User: The target is an F-BAR domain-containing protein from Euteleosteomorpha, possibly just one domain of it: MSHRTFAPMWDLFRVSSDKLALCHLELMRKMNDLIRDINKYGDEQVKVHRKTKEEQVGTLDAVQAVQVQSGHLQKFREGYHAKCIELDRLRKEGAPQKELEKVCH

The starting design is a 91-residue minibinder: PSEEEKVLRQQKSNLQGQLEVLDKIQALLLKIQEILAKSGSPEGKRIAREILRIVREDFPRTKAQIAIHIAILDELIELDKAREAAKAAAQ

The predicted pose of the binder on its target:
């Protein structure tokens, strides 16, 4: 411990500085590669989420359109049924041929 | 204190600051690792494993080298103080 001199210590300093520089460069390279991978992964996940959301919106719009058309179909069926009831009433009551023709229009 | 001692102490303070920054980076990487490890994606899990490898292998290696360099700086500071004391006694 005693009697150390500057020359051996400056040699150790120089070697240690070189080793630290190498450690630092390797760590920075690995960190930069890691950051690039995380950014790519994050960007891809955002794109996947946005595409899925767009498909879900399109599906919901289509379902709403089906519900609208189903309502129209139900109105057609109700109208047809109402006319069938009226025609049956007119036939049972002996309605004139002219009245039956009006119902069938 | 000599100009050389001031520079050596500044370098020591810088290395201590580097250790603090490395600790902060390690903590942030571990938070990211926890998120990616729970991913259903193989790529997310691969990145999580790479984070753990860097934290377990590369961070300790760099910190150990910093600690060695600090010990060398401490010895250089003591040698410089002894040299300056000898210079003053000779004047």
């Amino acid at each position: 411990m005693s009697h150390r001199t500057f020359a051996p210590m400056w040699d150790l300093f120089r070697v240690s500085s070189d080793k630290l520089a190498l450690c630092h460069l390797e760590l920075m390279r690995k960190m930069n590669d890691l950051i690039r991978d995380i950014n790519k992964y994050g960007d891809e996940q955002v794109k996947v989420h946005r595409k899925t959301k767009e498909e879900q919106v399109g599906t919901l719009d289509a379902v709403q359109a089906v519900q609208v058309q189903s309502g129209h179909l139900q109105k057609f069926r109700e109208g047809y049924h109402a006319k069938c009831i009226e025609l049956d009433r007119l036939r049972k009551e002996g309605a004139p041929q002219k009245e039956l023709e009006k119902v069938c229009h | 204190p000599s100009e050389e001692e001031k520079v050596l102490r500044q370098q020591k303070s810088n290395l201590q600051g580097q250790l603090e920054v490395l600790d902060k980076i390690q903590a942030l990487l571990l938070k990211i690792q926890e998120i990616l490890a729970k991913s259903g994606s193989p790529e997310g899990k691969r990145i999580a494993r790479e984070i753990l490898r860097i934290v377990r292998e590369d961070f300790p290696r760099t910190k150990a080298q910093i600690a060695i360099h600090i010990a060398i700086l401490d010895e250089l500071i003591e040698l410089d103080k002894a040299r300056e004391a000898a210079k003053a006694a000779a004047q």

What does the site look like?

Expert: It is a long, mostly helical surface. The binder's second helix runs along target Phe6, Met9, Phe13, Leu20, Leu27 and Leu34, with salt bridges to target Lys30 and Asp37. Its first helix meets target Met31 and Ile38, and the connecting loop rests on target Tyr41. All structures here come from a model, and every effect on binding is predicted by scoring them, with nothing measured.

User: Taking that design as the parent sequence, what does changing binder Ile47 to Leu do?

Expert: The mutant ranks about the same, so the parent sequence stays. Both isomers lie against target Asp37, Ile38 and Tyr41 from the second helix, suggesting that the position of the branch matters little here.

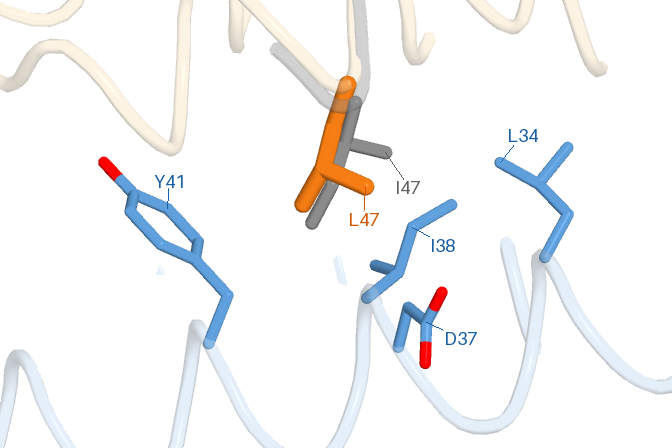
Ile47 to Leu beside target Leu34, Asp37, Ile38 and Tyr41, with the old side chain gray, the new one orange and target residues blue. These views use one predicted model apiece and draw its polar contacts as dashes; the text counts only contacts that most of the models share.

User: What about Leu79 to Glu, late in the second helix?

Expert: It scores about level and is not kept. Leucine touches target Arg4, Phe6 and Met9, while glutamate retains Met9 and hydrogen-bonds to target His3. Binder Arg83 also leaves target Phe6. The new polar contact may offset the lost packing.

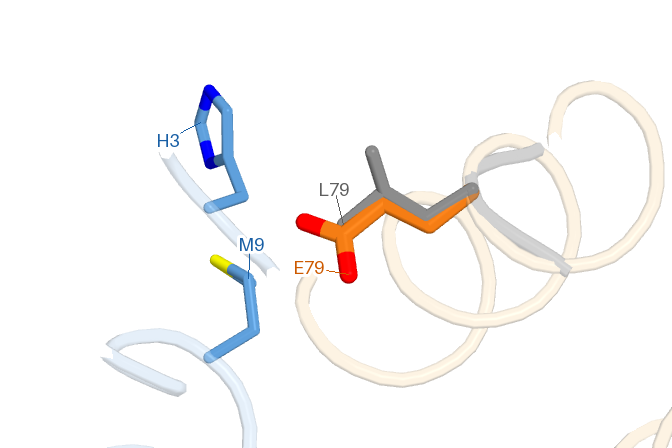
Leu79 to Glu, with target His3 and Met9.

User: And Glu50 to Leu, in the same helix?

Expert: The ranking hardly moves. Glutamate only grazes target Leu34, whereas leucine settles against it, as does binder Ile54. The added hydrophobic contact brings no clear predicted benefit, so Glu50 stays.

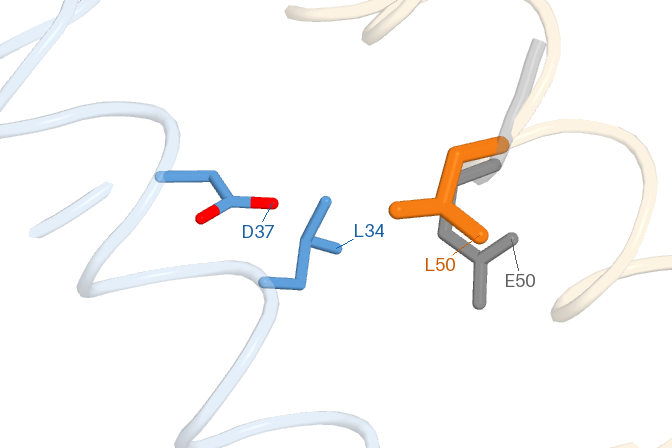
Glu50 to Leu, with target Leu34 and Asp37.

User: How do Ile68 to Glu and His69 to Thr fare together?

Expert: They rank alongside the parent sequence, and neither is adopted. On the second helix, position 68 skims target Ser16 either way. His69 contacts target Phe13 and hydrogen-bonds to target Ser16 and Ser17, while the smaller threonine keeps Phe13 and the Ser16 bond. Elsewhere, binder Gln18 gains a hydrogen bond to target His24.

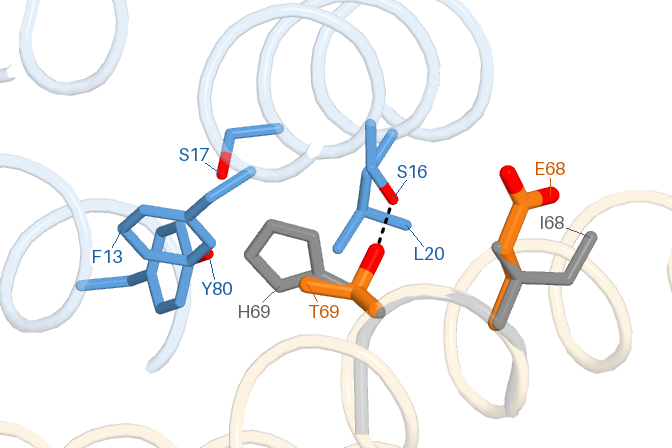
Ile68 to Glu and His69 to Thr, with target Phe13, Ser16, Ser17, Leu20 and Tyr80.

User: What happens with Arg61 to Asn?

Expert: The mutant scores much the same and is set aside. Arginine, midway along the second helix, leans on target Cys23 but brings its positive charge near target Lys30. Asparagine makes no lasting contact, so relief from repulsion may balance the lost packing.

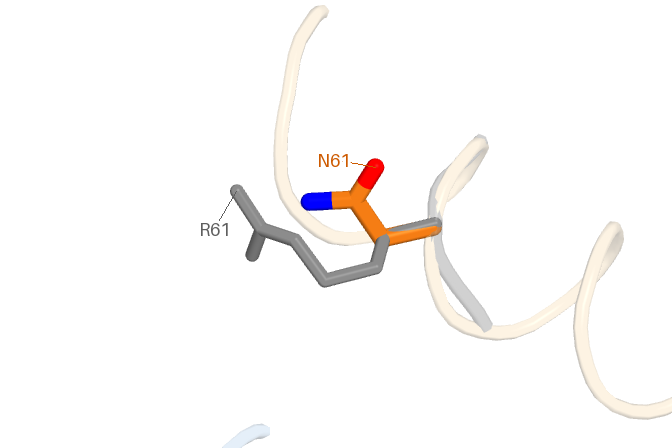
Arg61 to Asn, with no target residue near enough to draw.

User: And Leu76 to Gln?

Expert: This ranks worse, so Leu76 stays. From the second helix, leucine nestles among target Phe6, Met9, Trp10 and Phe13. Glutamine keeps only Phe13 of these and hydrogen-bonds to target Arg91. A polar amide is probably a poor replacement in such a hydrophobic cluster.

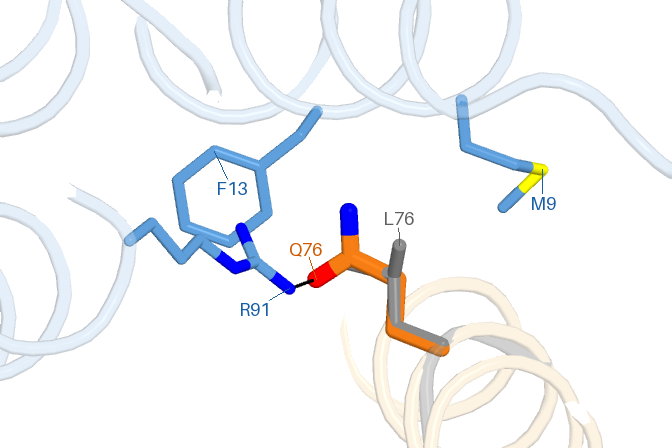
Leu76 to Gln, with target Met9, Phe13 and Arg91.

User: What about Leu29 to Tyr in the first helix, with Gly44 to Leu in the second?

Expert: That mutant scores far below the parent sequence and is dropped. Leu29 touches target Met31, and tyrosine adds a hydrogen bond to that residue's backbone while reaching target Leu34 and Val66. Leu44 presses on target Tyr41, which glycine scarcely meets, but binder Leu36, Ser39 and Ser41 all lose hold of that ring. Added bulk may disturb the fit, though neither substitution can be blamed alone.

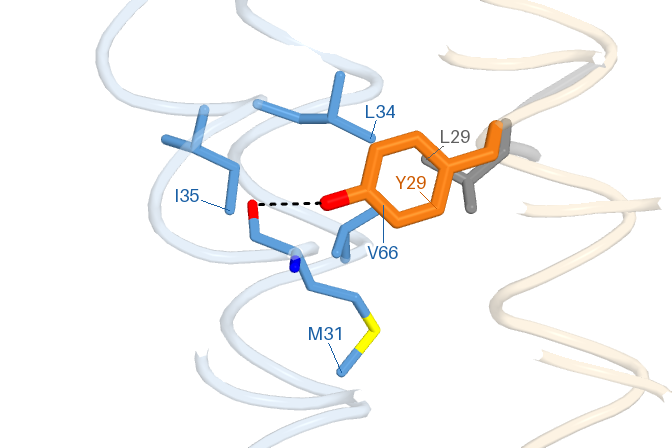
Leu29 to Tyr, with target Met31, Leu34, Ile35 and Val66.

User: What does Gly44 to Ile do by itself?

Expert: It ranks about level, and glycine is retained. Isoleucine also meets target Tyr41 at the expense of binder Leu36, Ser39 and Ser41. Losing those contacts therefore seems insufficient to explain the previous mutant's large fall.

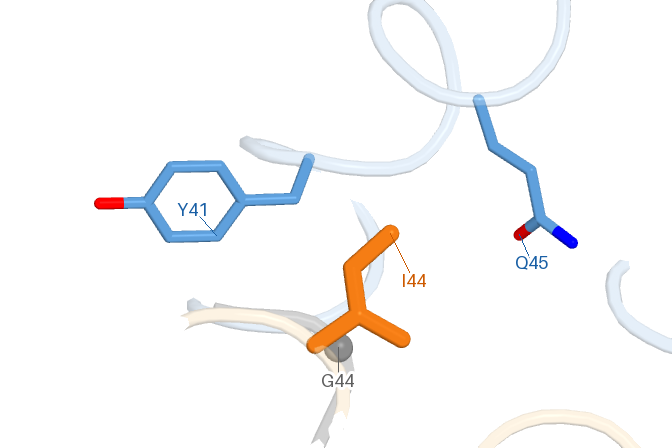
Gly44 to Ile, with target Tyr41 and Gln45.

User: How about Ile47 to Arg plus Glu75 to Ile?

Expert: The pair scores on a par with the parent sequence, which stands. Arg47 keeps target Asp37 and Tyr41 and bonds to the Asp37 backbone, but gives up target Ile38. Binder Arg46 meanwhile loses its salt bridge to that aspartate. Farther along the second helix, either residue at 75 touches target Met9.

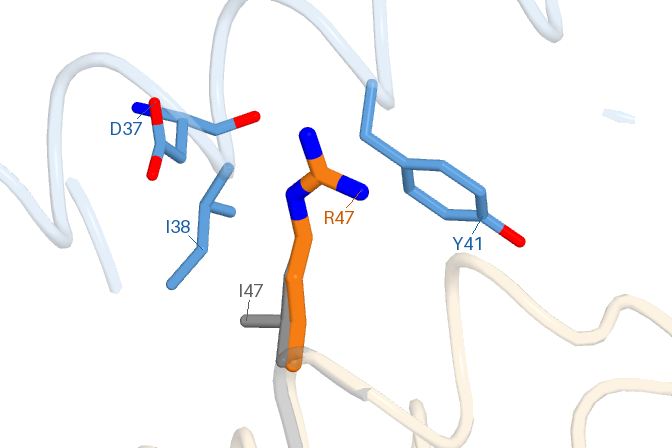
Ile47 to Arg, with target Asp37, Ile38 and Tyr41.

User: And Leu29 to Phe?

Expert: There is no real change in rank, so Leu29 stays. Like tyrosine, phenylalanine extends beyond target Met31 to Leu34 and Val66. An aromatic ring apparently fits, leaving tyrosine's hydroxyl, binder Leu44 or the combination as possible causes of the earlier fall.

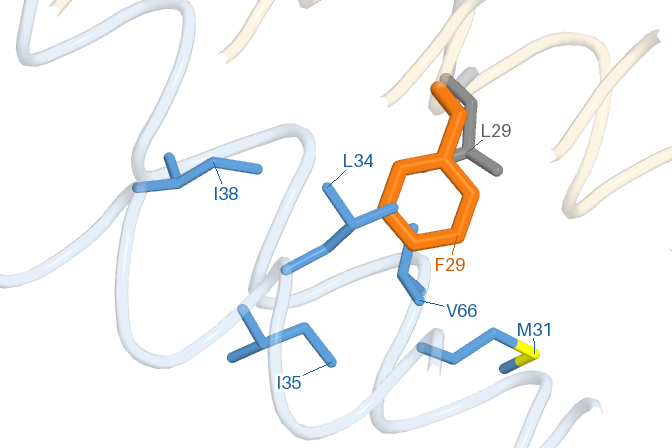
Leu29 to Phe, with target Met31, Leu34, Ile38 and Val66.

User: What does binder Leu73 to Pro do?

Expert: It ranks far worse and is discarded. Leucine rests on target Phe13, while proline has no stable partner, and the contacts of binder Gln65 and His69 around target Ser16 shift. Proline lacks the backbone NH needed for helical hydrogen bonding, so it probably distorts the second helix as well.

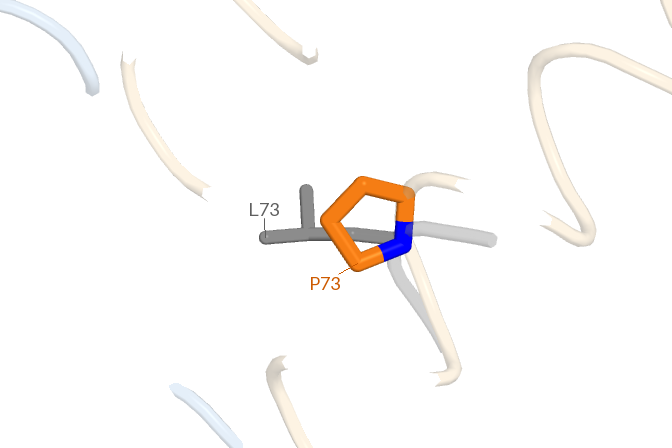
Leu73 to Pro, with no target residue close enough to show.

User: And Ile68 to Glu on its own?

Expert: It scores about even and is not carried forward. Both side chains merely brush target Ser16, which may be why a charge is tolerated. Binder Gln65 loses its hydrogen bond to that serine at no evident cost.

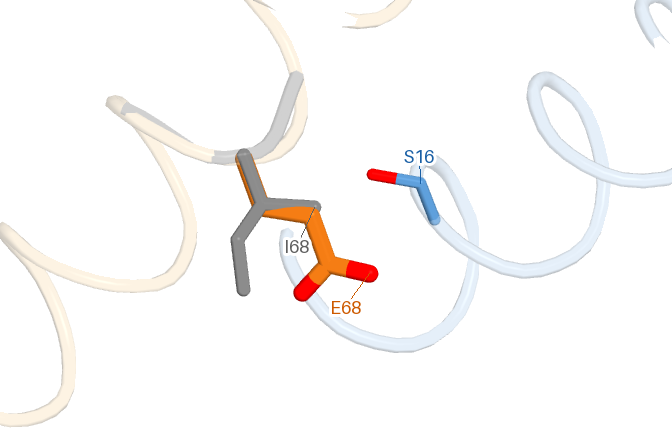
Ile68 to Glu, with target Ser16.

User: What about Leu22 to Met, in the first helix?

Expert: The rank is essentially unchanged, and so Leu22 remains. Leucine lightly touches target Leu27, whereas the longer methionine reaches target Leu73. That new contact yields no clear advantage.

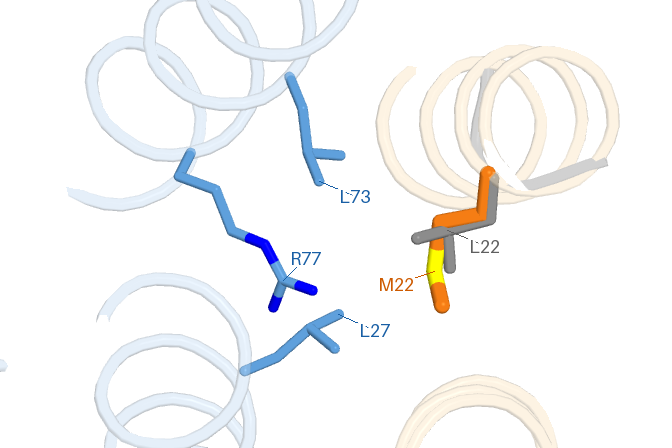
Leu22 to Met, with target Leu27, Leu73 and Arg77.

User: And Gln11 to Met, earlier in that helix?

Expert: This mutant scores above the parent sequence and replaces it. Glutamine has no consistent target contact, but methionine fits among target Phe13, Tyr80, Lys83, Cys84 and Leu87. Binder Val7 also gains target Glu86 and Leu90, and binder Gln10 meets target Lys83. The flexible, nonpolar side chain likely fills a pocket and anchors this end of the first helix.

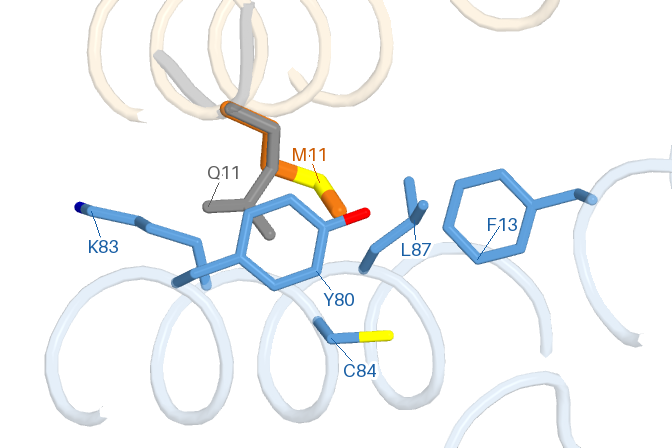
Gln11 to Met, with target Phe13, Tyr80, Lys83, Cys84 and Leu87.

User: With Met11 in place, what do Leu28 to Tyr and His69 to Tyr do?

Expert: Together they rank worse, and neither is kept. On the first helix, Leu28 contacts target Ala65 and Val66, while tyrosine holds only Ala65. His69 in this parent sequence hydrogen-bonds to target Ser16 and Tyr80. Tyr69 bonds to target Ser17 and Tyr80 and adds packing against target Leu20. Either ring may be too bulky, but their effects cannot be separated here.

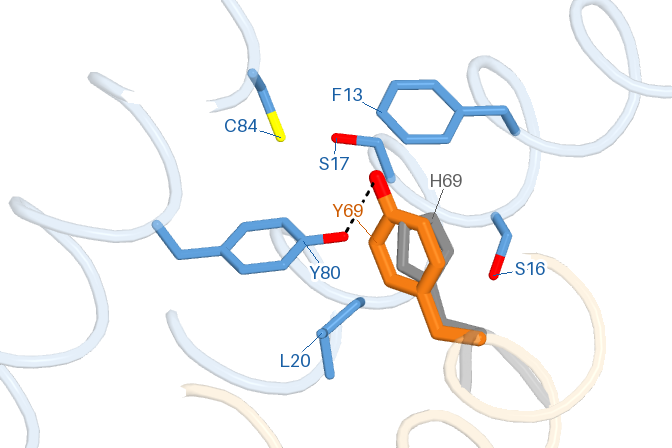
His69 to Tyr, with target Phe13, Ser16, Ser17, Leu20 and Tyr80.

User: How about Glu4 to Met with His69 to Leu?

Expert: The mutant ranks better and becomes the parent sequence. Near the start of the first helix, Glu4 touches target Leu90, and methionine adds target Arg91. Leu69 gives up histidine's hydrogen bonds and its contact with target Tyr80, but still covers target Phe13, Ser16 and Ser17 and gains Leu20. Nonpolar packing may help at either position, so the credit belongs to the pair.

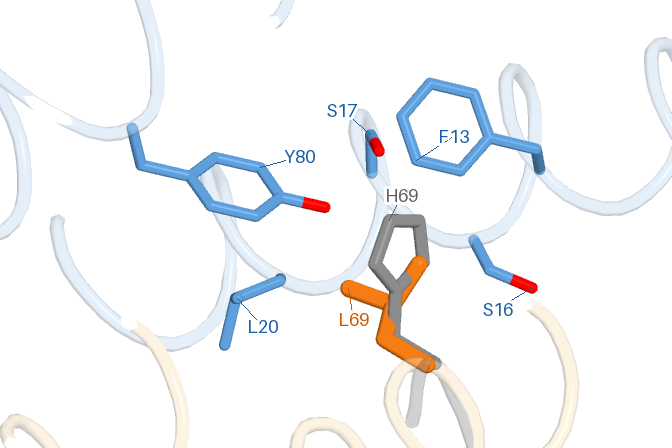
His69 to Leu, with target Phe13, Ser16, Ser17, Leu20 and Tyr80.

User: From there, what does Leu69 to Tyr do?

Expert: It scores below the parent sequence, so Leu69 stays. Tyrosine keeps all of leucine's partners and adds packing and a hydrogen bond with target Tyr80, so its own contacts do not explain the drop. Crowding is one possibility. Binder Gln65 also loses a bond to the backbone of target Ser16, and binder Glu3 approaches the similarly charged target Glu86.

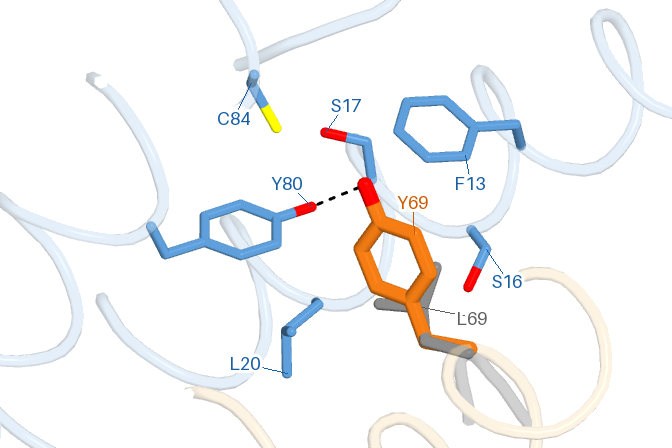
Leu69 to Tyr, with target Phe13, Ser16, Ser17, Leu20 and Tyr80.

User: What about Asn14 to Asp and Ile35 to Phe, both in the binder's first helix?

Expert: They score about level and are not adopted. Asn14 contacts target Phe76 and Tyr80, bonding to the Phe76 backbone. Aspartate bonds to the Tyr80 backbone instead and forms a salt bridge with target Lys83, which loses its hydrogen bond to binder Gln10. Phe35 rests on target Thr59, which isoleucine only skims. The gains and losses may cancel.

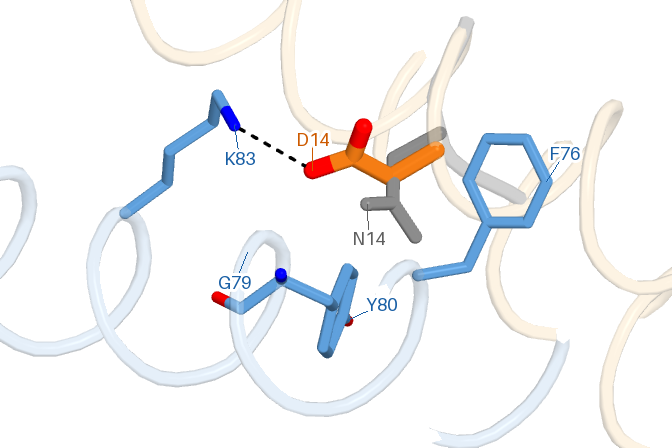
Asn14 to Asp, with target Phe76, Gly79, Tyr80 and Lys83.

User: And Glu50 to Val?

Expert: This substitution ranks worse and is rejected. In the current parent sequence, Glu50 lies against target Leu34, which the shorter valine hardly reaches. Valine is also a poorer helix former. Both explanations fit the earlier tolerance of leucine here, although that involves a different parent sequence.

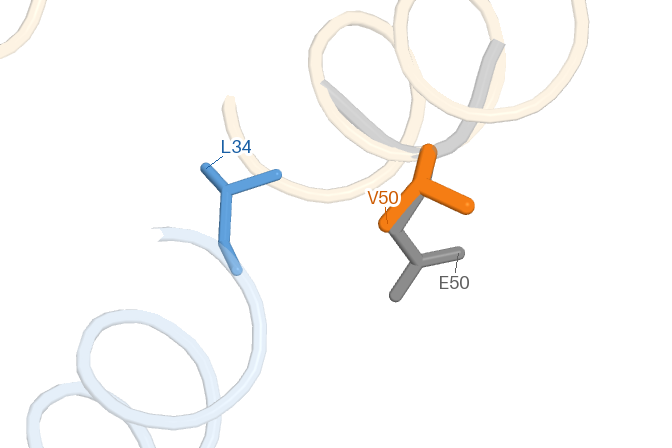
Glu50 to Val, with target Leu34.

User: Which design comes out best overall?

Expert: The one carrying Gln11 to Met, Glu4 to Met and His69 to Leu. It ranks far better than the starting design, and its interface is predicted with confidence.

Its sequence is: PSEMEKVLRQMKSNLQGQLEVLDKIQALLLKIQEILAKSGSPEGKRIAREILRIVREDFPRTKAQIAILIAILDELIELDKAREAAKAAAQ

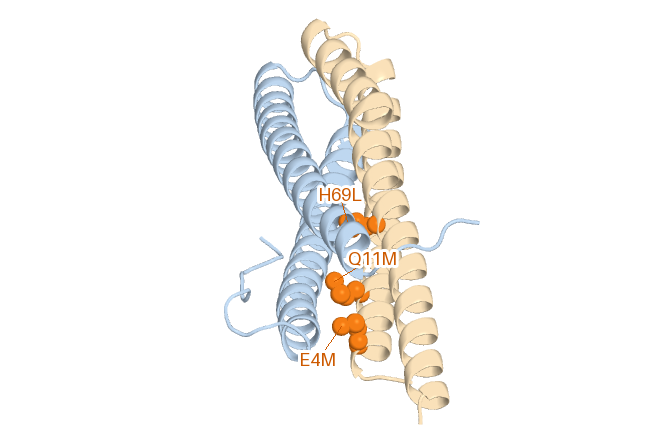
The whole final complex, with the target pale blue, the binder pale orange and side chains that differ from the start as orange spheres.

User: What does this target want from a binder?

Expert: The predictions favor nonpolar packing around target Phe13 from both binder helices. Binder Met11, reaching toward target Tyr80, Cys84 and Leu87, is the only gain traced to a single substitution. On the second helix, they favor leucine at 73 and 76, and leucine over tyrosine at 69. Binder Met4, against target Leu90 and Arg91, is supported only together with Leu69.

Farther along, the modelled interface rests on binder Leu28, Leu29, Ile32, Ile47 and Phe59, with salt bridges from binder Arg46 to target Asp37 and binder Asp58 to target Lys30. Extra hydrophobic contact in this region brings no clear predicted gain. Binder positions 61, 68 and 79 tolerate the polar replacements tried, and position 50 seems to suit a helix-friendly side chain that can reach target Leu34.

The predictions argue against proline at 73, glutamine at 76, valine at 50, tyrosine at 69, and Tyr29 combined with Leu44. They favor filling the hydrophobic pocket while preserving the helices, and an added hydrogen bond or salt bridge is no guarantee of a better rank.